Minibinder substitutions against a Longimicrobium cupin

The target is a cupin domain-containing protein from Longimicrobium sp.

Target sequence: MKRLSADPPAARAERPSTAVLHDEANVRVIAFHLLPGQQVPPHHSAGTVLVHVVSGTGTLRGDGAEETLGPGESAVYAPGETHSIQCGEGGPLHFLAIISPRPG

Starting binder sequence: DELFEKIKGKGLAFYIKIGDKEIKFYSSGSDIRRIFRKIARVLKKYPNGTLDVEPYGEDVTEEEAERILKRFKRKLKKLQ

The two are predicted to dock like this:
Amino acid sequence: MKRLSADPPAARAERPSTAVLHDEANVRVIAFHLLPGQQVPPHHSAGTVLVHVVSGTGTLRGDGAEETLGPGESAVYAPGETHSIQCGEGGPLHFLAIISPRPG
Amino acid sequence: DELFEKIKGKGLAFYIKIGDKEIKFYSSGSDIRRIFRKIARVLKKYPNGTLDVEPYGEDVTEEEAERILKRFKRKLKKLQ
């Protein structure tokens, strides 16, 4: 059993910050920390991507859908689905991206 | 090219610094071949420019991005 950090990576003003919490053949876990005005621009993954919001509010866009998620809420992106995540205006956004299988 | 297909749309940002200016290219927004040719032209015009890469998506770690940057720089040298 491996405990993952609950703390976000240190935020930065110029662009979103990230930290790889776990990276193995079957799963990758990345922590993201965004400030208001920042986004993760449109992109896709070869794997299924589960996004779990730890704190703050984010607007998640996928194929034909947009959802605003808060703490404890999650969304799943299909393999190859283009997605983006926009930090809400009310404060910093901390979320986990869990990718399976590990891309690459 | 194998490198271009591997990184297409996977959340990579390429940065060229020229003095206090920065030019940014996203892998998701354009044909990666076209981005590569643009980078090559900019660096030919401004040989003191520096190229860097940073992941913003889930598929590429910072370590993987550094390996990709090295391969990209090798391809750029072959054009010169």
């Amino acid at each position: 059993m491996k405990r993952l950090s609950a703390d976000p990576p240190a935020a930065r003003a110029e662009r979103p910050s990230t930290a790889v919490l776990h990276d193995e053949a079957n799963v990758r876990v990345i922590a993201f920390h965004l400030l208001p005005g920042q986004q993760v621009p449109p992109h896709h993954s070869a794997g299924t991507v589960l996004v779990h919001v730890v704190s703050g509010t984010g607007t998640l866009r996928g194929d034909g859908a947009e959802e605003t998620l808060g703490p404890g809420e999650s969304a799943v992106y299909a393999p190859g689905e283009t997605h983006s995540i926009q930090c809400g205006e009310g404060g910093p956004l901390h979320f986990l991206a869990i990718i399976s299988p590990r891309p690459g | 090219d194998e490198l271009f297909e591997k990184i297409k749309g996977k959340g990579l940002a390429f940065y060229i610094k020229i003095g206090d200016k920065e030019i940014k290219f996203y892998s998701s927004g354009s044909d990666i071949r076209r981005i590569f040719r643009k980078i090559a032209r900019v660096l030919k015009k401004y040989p003191n420019g520096t190229l860097d890469v940073e992941p913003y998506g889930e598929d590429v770690t910072e370590e993987e991005a550094e390996r990709i940057l090295k391969r990209f720089k090798r391809k750029l040298k072959k054009l010169q």

Every structure and binding outcome described here is a computational prediction, with no measurement behind it.

Design 1. G29Q ranks lower than the starting binder, which remains the template. The binder's loop residue G29 has no steady contact with the target, and with glutamine there the complex cannot be placed reliably. No contact explains the drop.

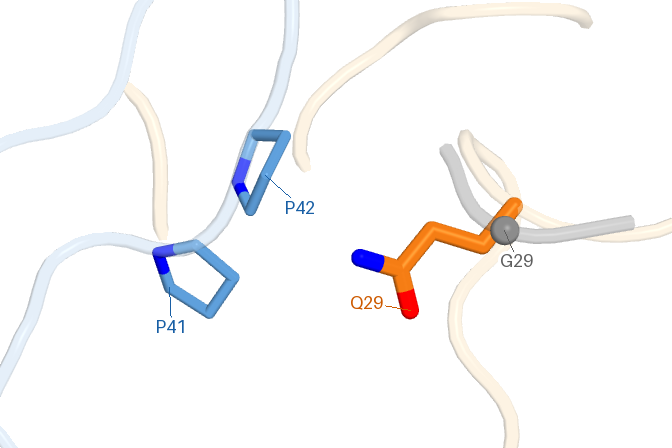
G29Q near target P41 and P42, with the old side chain in gray, the new one in orange and target residues in blue. These views use one predicted model apiece and draw its polar contacts as dashes; the text follows the consensus of the predictions, so the two can differ.

Design 2. With K24R, computed binding goes down. K24, on the binder's second strand, makes no lasting target contact, and the arginine variant has no dependable pose. The positive charge is conserved, so the bulkier guanidinium group may be the difficulty, but the contacts do not say.

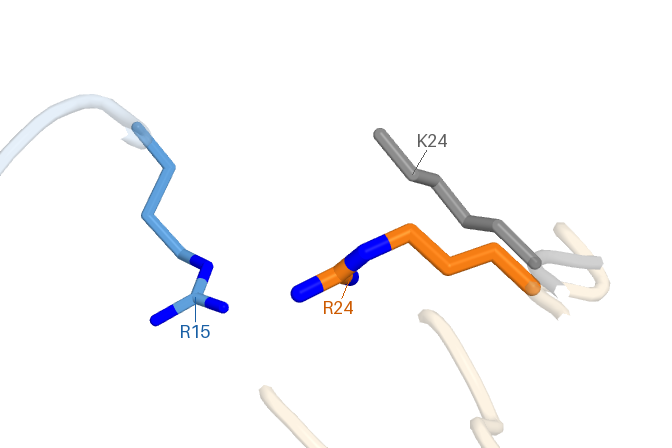
K24R beside target R15.

Design 3. K8I+E22L+E54S ranks lower. In the template, K8 only grazes target H44 from a loop, while the strand residues E22 and E54 both form salt bridges with target R15, and E54 also pairs with target R12. The variant's placement is uncertain. Removing acids that face arginines is a plausible cause, although the substitutions cannot be judged separately.

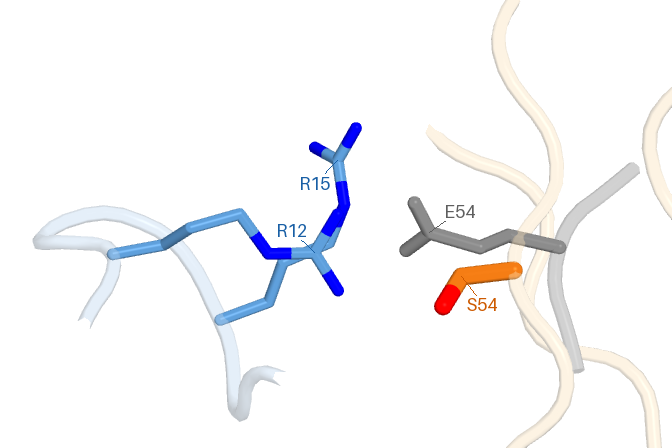
E54S with target R12 and R15.

Design 4. G57M makes the modelled interface deteriorate sharply. G57 lies in the binder loop after the third strand, just brushing target I30 and H43, between neighbours that make close contacts. No reliable pose emerges with methionine. The loop probably needs either the small size of glycine or its backbone freedom.

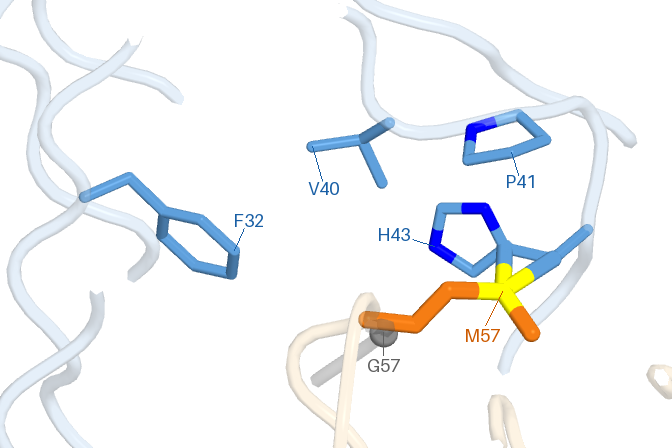
G57M among target F32, V40, P41 and H43.

Design 5. Y26E+D59Y+E64R ranks far lower, and the model finds no convincing arrangement of the complex. In the template, Y26 on the second strand rests against target P41. Loop residue D59 hydrogen bonds to target S45 and the A46 backbone, lies against P103, and bonds to R28 through its own backbone. E64, in the third helix, has no steady contact. Losing either the ring on the proline or the compact hydrogen bond acceptor could be costly.

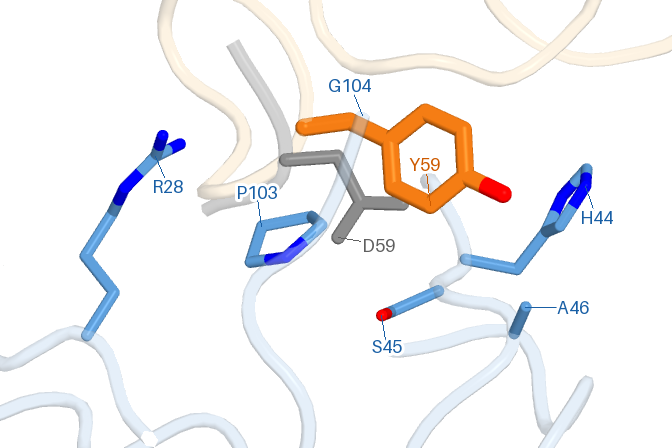
D59Y with target R28, S45, A46 and P103.

Design 6. G11A+S28A+V42L raises computed binding greatly and becomes the template. In the binder's loops, G11 hardly reaches target H43, whereas A11 packs against it. S28 lies against target P42 and hydrogen bonds to its backbone, while A28 sits on H43 instead. Position 42, in the binder's second helix, has no steady target contact as valine or leucine.

Elsewhere, binder D52 gains a salt bridge with target R15, while the hydrogen bonds from binder G9 and Y56 to the backbones of target H44 and P42, respectively, disappear. Small methyl groups may seat the histidine ring well, and leucine may firm up the binder's fold, but the gain belongs to the set.

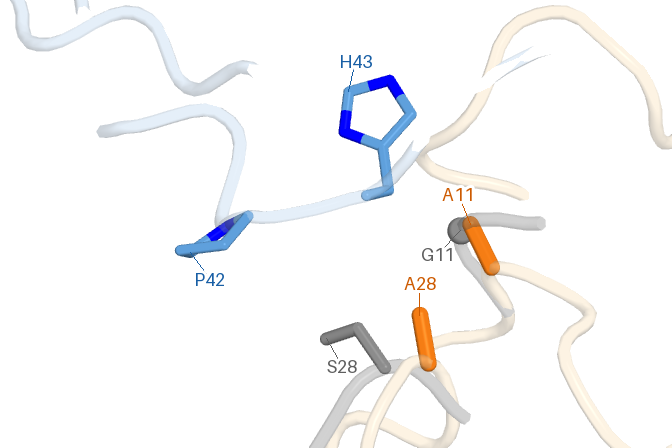
S28A and G11A next to target P42 and H43.

Design 7. Under Y26L+E54Q+D59H the modelled interface deteriorates badly, leaving no trustworthy pose. Leucine replaces the aromatic ring on target P41, glutamine removes the charge that pairs with target R12 and R15, and histidine puts a ring where aspartate bonds to target S45 and A46. Any of these could account for the result.

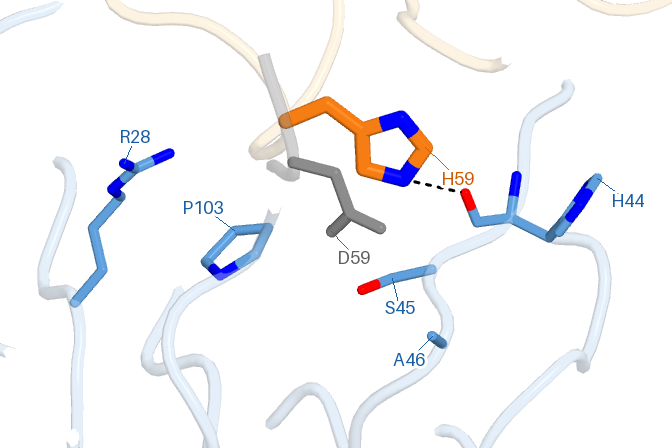
D59H with target R28, S45, A46 and P103.

Design 8. Y15W+Y56H+D59H also ranks far below the template. Y15, on the binder's first strand, lies along target R15, and loop residue Y56 covers target P41 and H43. The variant cannot be positioned with confidence. Histidine offers less packing surface than tyrosine, and D59H is shared with design 7, which casts suspicion on it without isolating it.

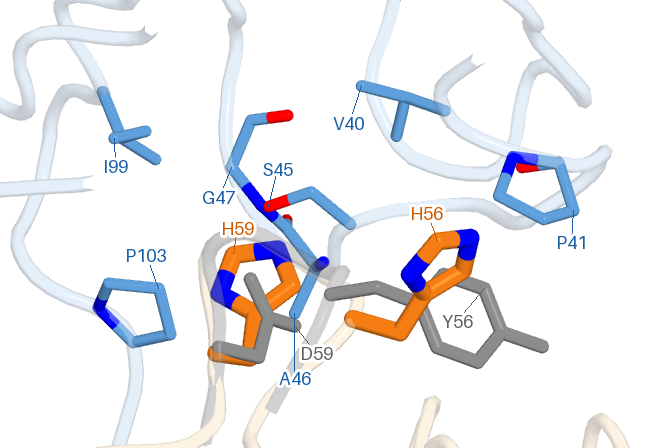
Y56H and D59H, laid onto the template's pose, near target V40, P41, S45, A46 and P103.

Design 9. With A28S+L42V+G49A, computed binding falls steeply. Like the alanine, S28 contacts target H43, and it also restores the hydrogen bond to the target P42 backbone. Binder positions 42 and 49 have no steady target contact before or after. The recovered bond is evidently not enough, and keeping A11 does not secure the gain of design 6. The contacts leave open whether the reversions or the new alanine in the loop are responsible.

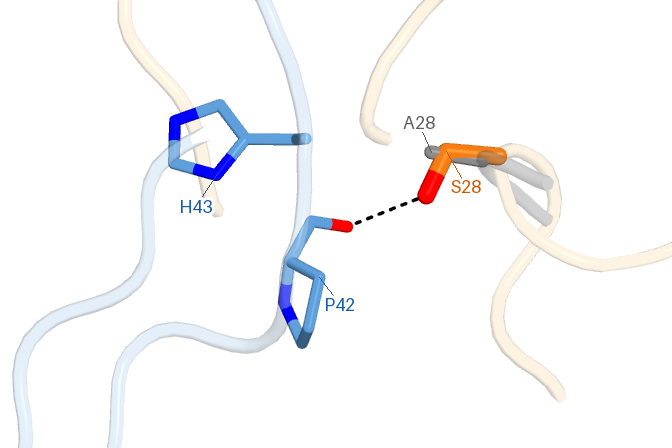
A28S beside target P42 and H43.

Design 10. E58N ranks lower. From its loop, E58 hydrogen bonds to target H43 and H83 and packs against these histidines, V49 and I99. Asparagine keeps the backbone hydrogen bond to target R28 and lies against I30 and I99, but loses both histidines. The site appears to need the reach of glutamate and a carboxylate at its tip.

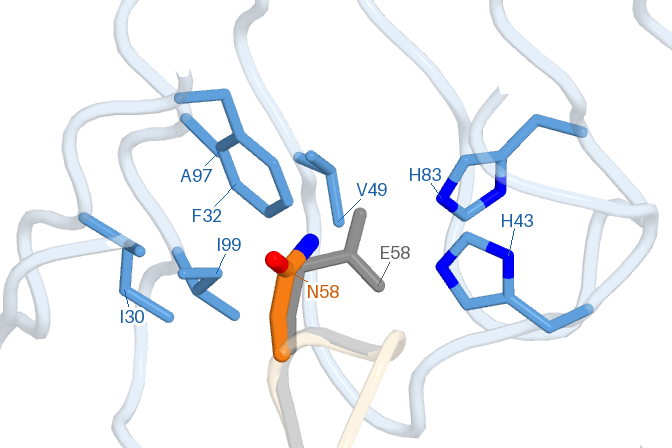
E58N among target I30, H43, V49, H83 and I99.

Design 11. E54R sends computed binding far down. The glutamate on the third strand forms salt bridges with target R12 and R15, and the arginine variant has no reliable pose. Placing a positive charge against those arginines probably turns attraction into repulsion, consistent with designs 3 and 7, where this acid is also lost.

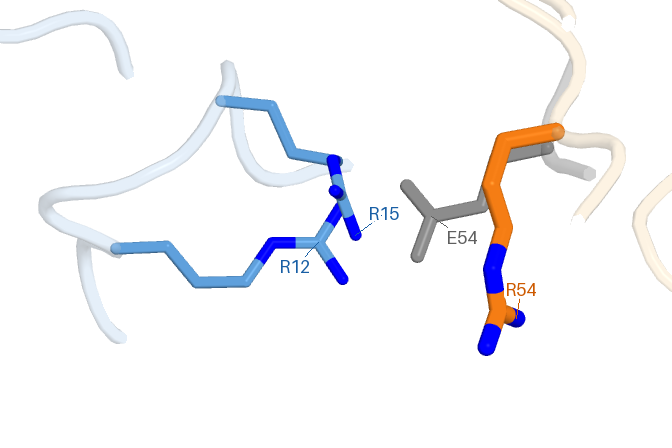
E54R facing target R12 and R15.

Design 12. G29Q improves the modelled interface and is carried into the template. Where glycine has no steady contact, glutamine packs against target P42. Binder E22 also comes close to the like-charged target E14, which does not cancel the gain. The same substitution ranks lower in design 1, so its value depends on the substitutions from design 6. One possibility is that the neighbouring A28, having left P42 for H43, frees the proline surface for glutamine.

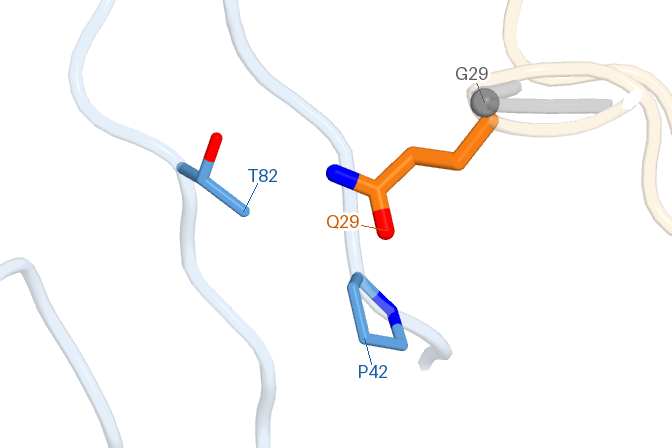
G29Q near target P42 and T82.

Design 13. D52N+E54L+E58N ranks much lower, with no dependable placement on the target. The substitutions remove the third-strand acids that pair with target R12 and R15, along with the glutamate that bonds to target H43 and H83. E58N is already unfavorable alone on an earlier template, and losing the salt bridges probably adds to the cost.

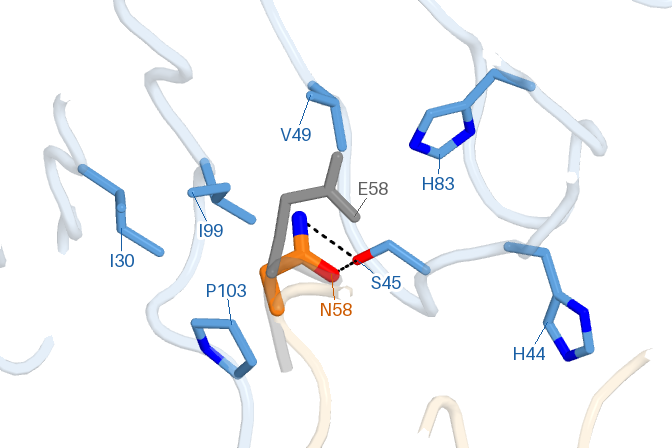
E58N with target I30, S45, V49, H83 and I99.

Design 14. Computed binding goes down with Y15W. Tryptophan lies against target R15 just as tyrosine does, but the template's hydrogen bond from binder K24 to the target E14 backbone is lost. Both rings suit an arginine partner, so the larger one may be disturbing the fit nearby.

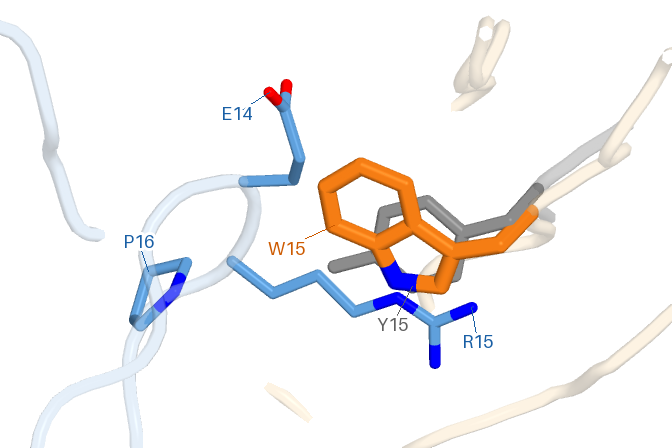
Y15W beside target E14, R15 and P16.

Design 15. D59Y causes the modelled interface to deteriorate severely. Tyrosine packs against target S45, A46 and P103 and finds a hydrogen bond to the G47 backbone. However, the bonds that D59 makes to target S45, the A46 backbone and R28 are all gone. A large ring seems a poor exchange for a short acceptor in this loop, which also fits designs 5, 7 and 8.

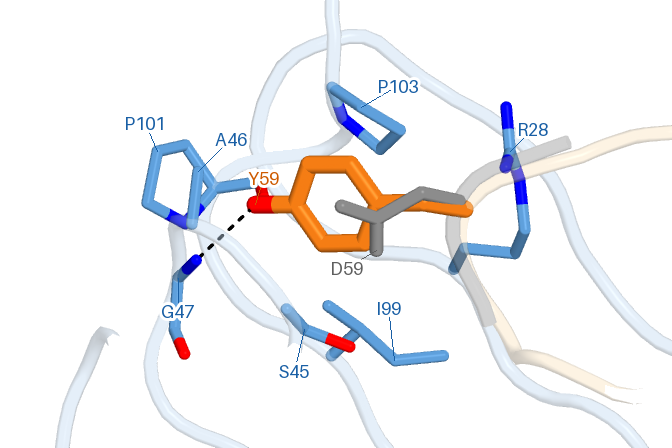
D59Y with target R28, S45, A46, G47 and P103.

Design 16. T61L ranks higher, and this design becomes the template. The loop threonine only skims target R28, whereas leucine packs against both R28 and V20. A longer nonpolar side chain plausibly covers the valine and the aliphatic stem of the arginine better. In addition, binder E54 now lies against target R15, and binder E22 is no longer close to target E14.

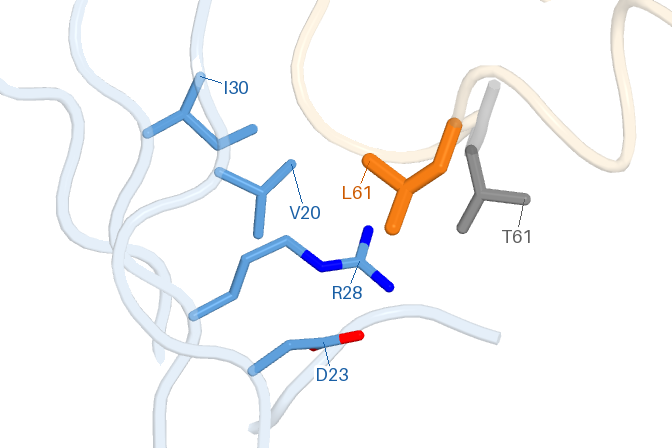
T61L among target V20, D23, R28 and I30.

Design 17. S27A brings a large drop in computed binding and an uncertain pose. S27 has no steady target contact, so the interface offers no direct explanation. Its hydroxyl may help shape the binder loop that presents A28 and Q29.

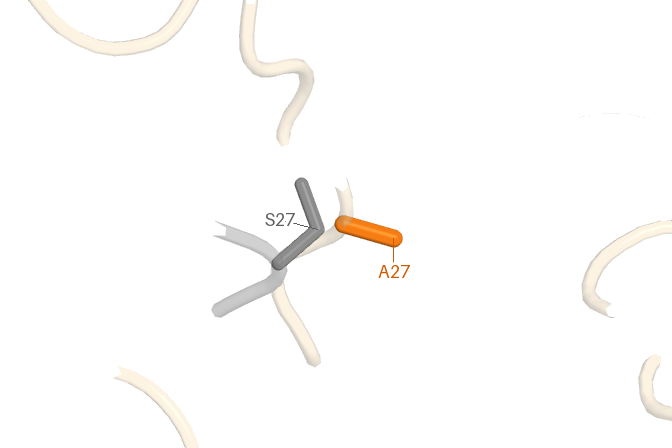
S27A, with no target residue close enough to be drawn.

Design 18. L42T+D52N+L61T ranks far lower. T61 loses the packing on target V20 and only grazes D23 and R28, and N52 gives up the salt bridge with target R15. Binder position 42 still has no steady target contact, but is now polar. Around target R15, binder Y15 gains a hydrogen bond and K24 gains packing, while E54 loses packing. Reversing the gain of design 16 probably contributes, though the share of each substitution is unknown.

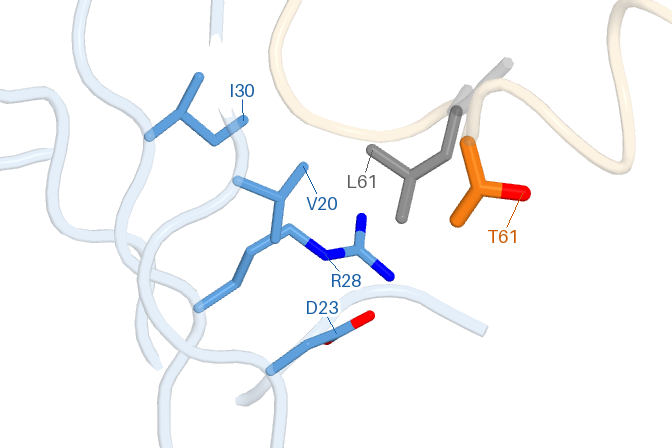
L61T with target V20, D23, R28 and I30.

Design 19. With E58I, the modelled interface deteriorates markedly. Isoleucine keeps the backbone bond to target R28 and packs against target I30, F32, V49 and I99, but cannot hydrogen bond to H43 or H83. Binder K24 and D59 lose their bonds to the target E14 and A46 backbones, respectively, and Q29 leaves target P42. As with asparagine, contact with the pocket's nonpolar lining does not seem to replace the histidine bonds.

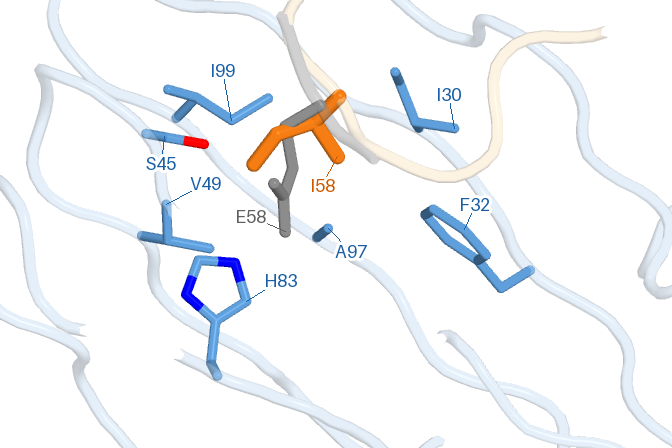
E58I among target I30, F32, V49, H83 and I99.

The best design overall is design 16, which carries G11A+S28A+G29Q+V42L+T61L. It ranks far higher than the starting binder, and its interface is predicted with confidence.

Final binder sequence: DELFEKIKGKALAFYIKIGDKEIKFYSAQSDIRRIFRKIARLLKKYPNGTLDVEPYGEDVLEEEAERILKRFKRKLKKLQ

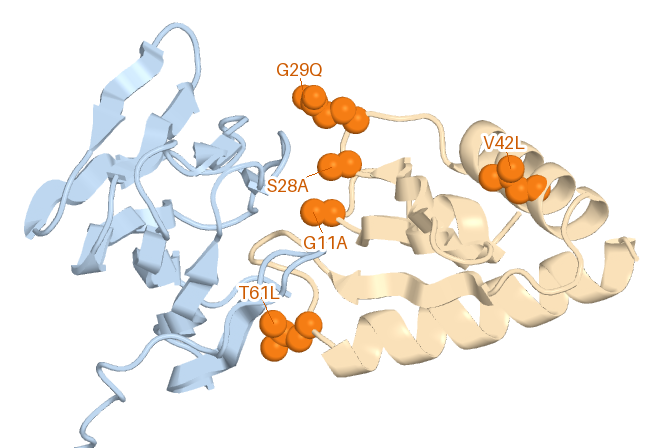
The final complex, with the target in pale blue, the binder in pale orange and the side chains that differ from the start as orange spheres.

The predictions favor a binder anchored by the loop running from position 56 to 61. Glutamate at 58 reaches target H43 and H83, aspartate at 59 bonds to target S45 and A46, and leucine at 61 covers target V20 and R28. Glycine is preferred to methionine at 57.

Around target P41, P42 and H43, the favored binder has tyrosines at 26 and 56, alanines at 11 and 28, and glutamine at 29. The alanines are supported only as a set with binder L42, and the glutamine helps only once that set is present. Opposite target R12 and R15, the predictions favor acids at binder positions 22, 52 and 54, with the most direct evidence for 54. Tyrosine at 15 and lysine at 24 fare better than their larger relatives.

The models argue against a positive charge at 54, a shorter or nonpolar side chain at 58, and a ring at 59. They also favor keeping binder S27, even though it makes no steady contact with the target.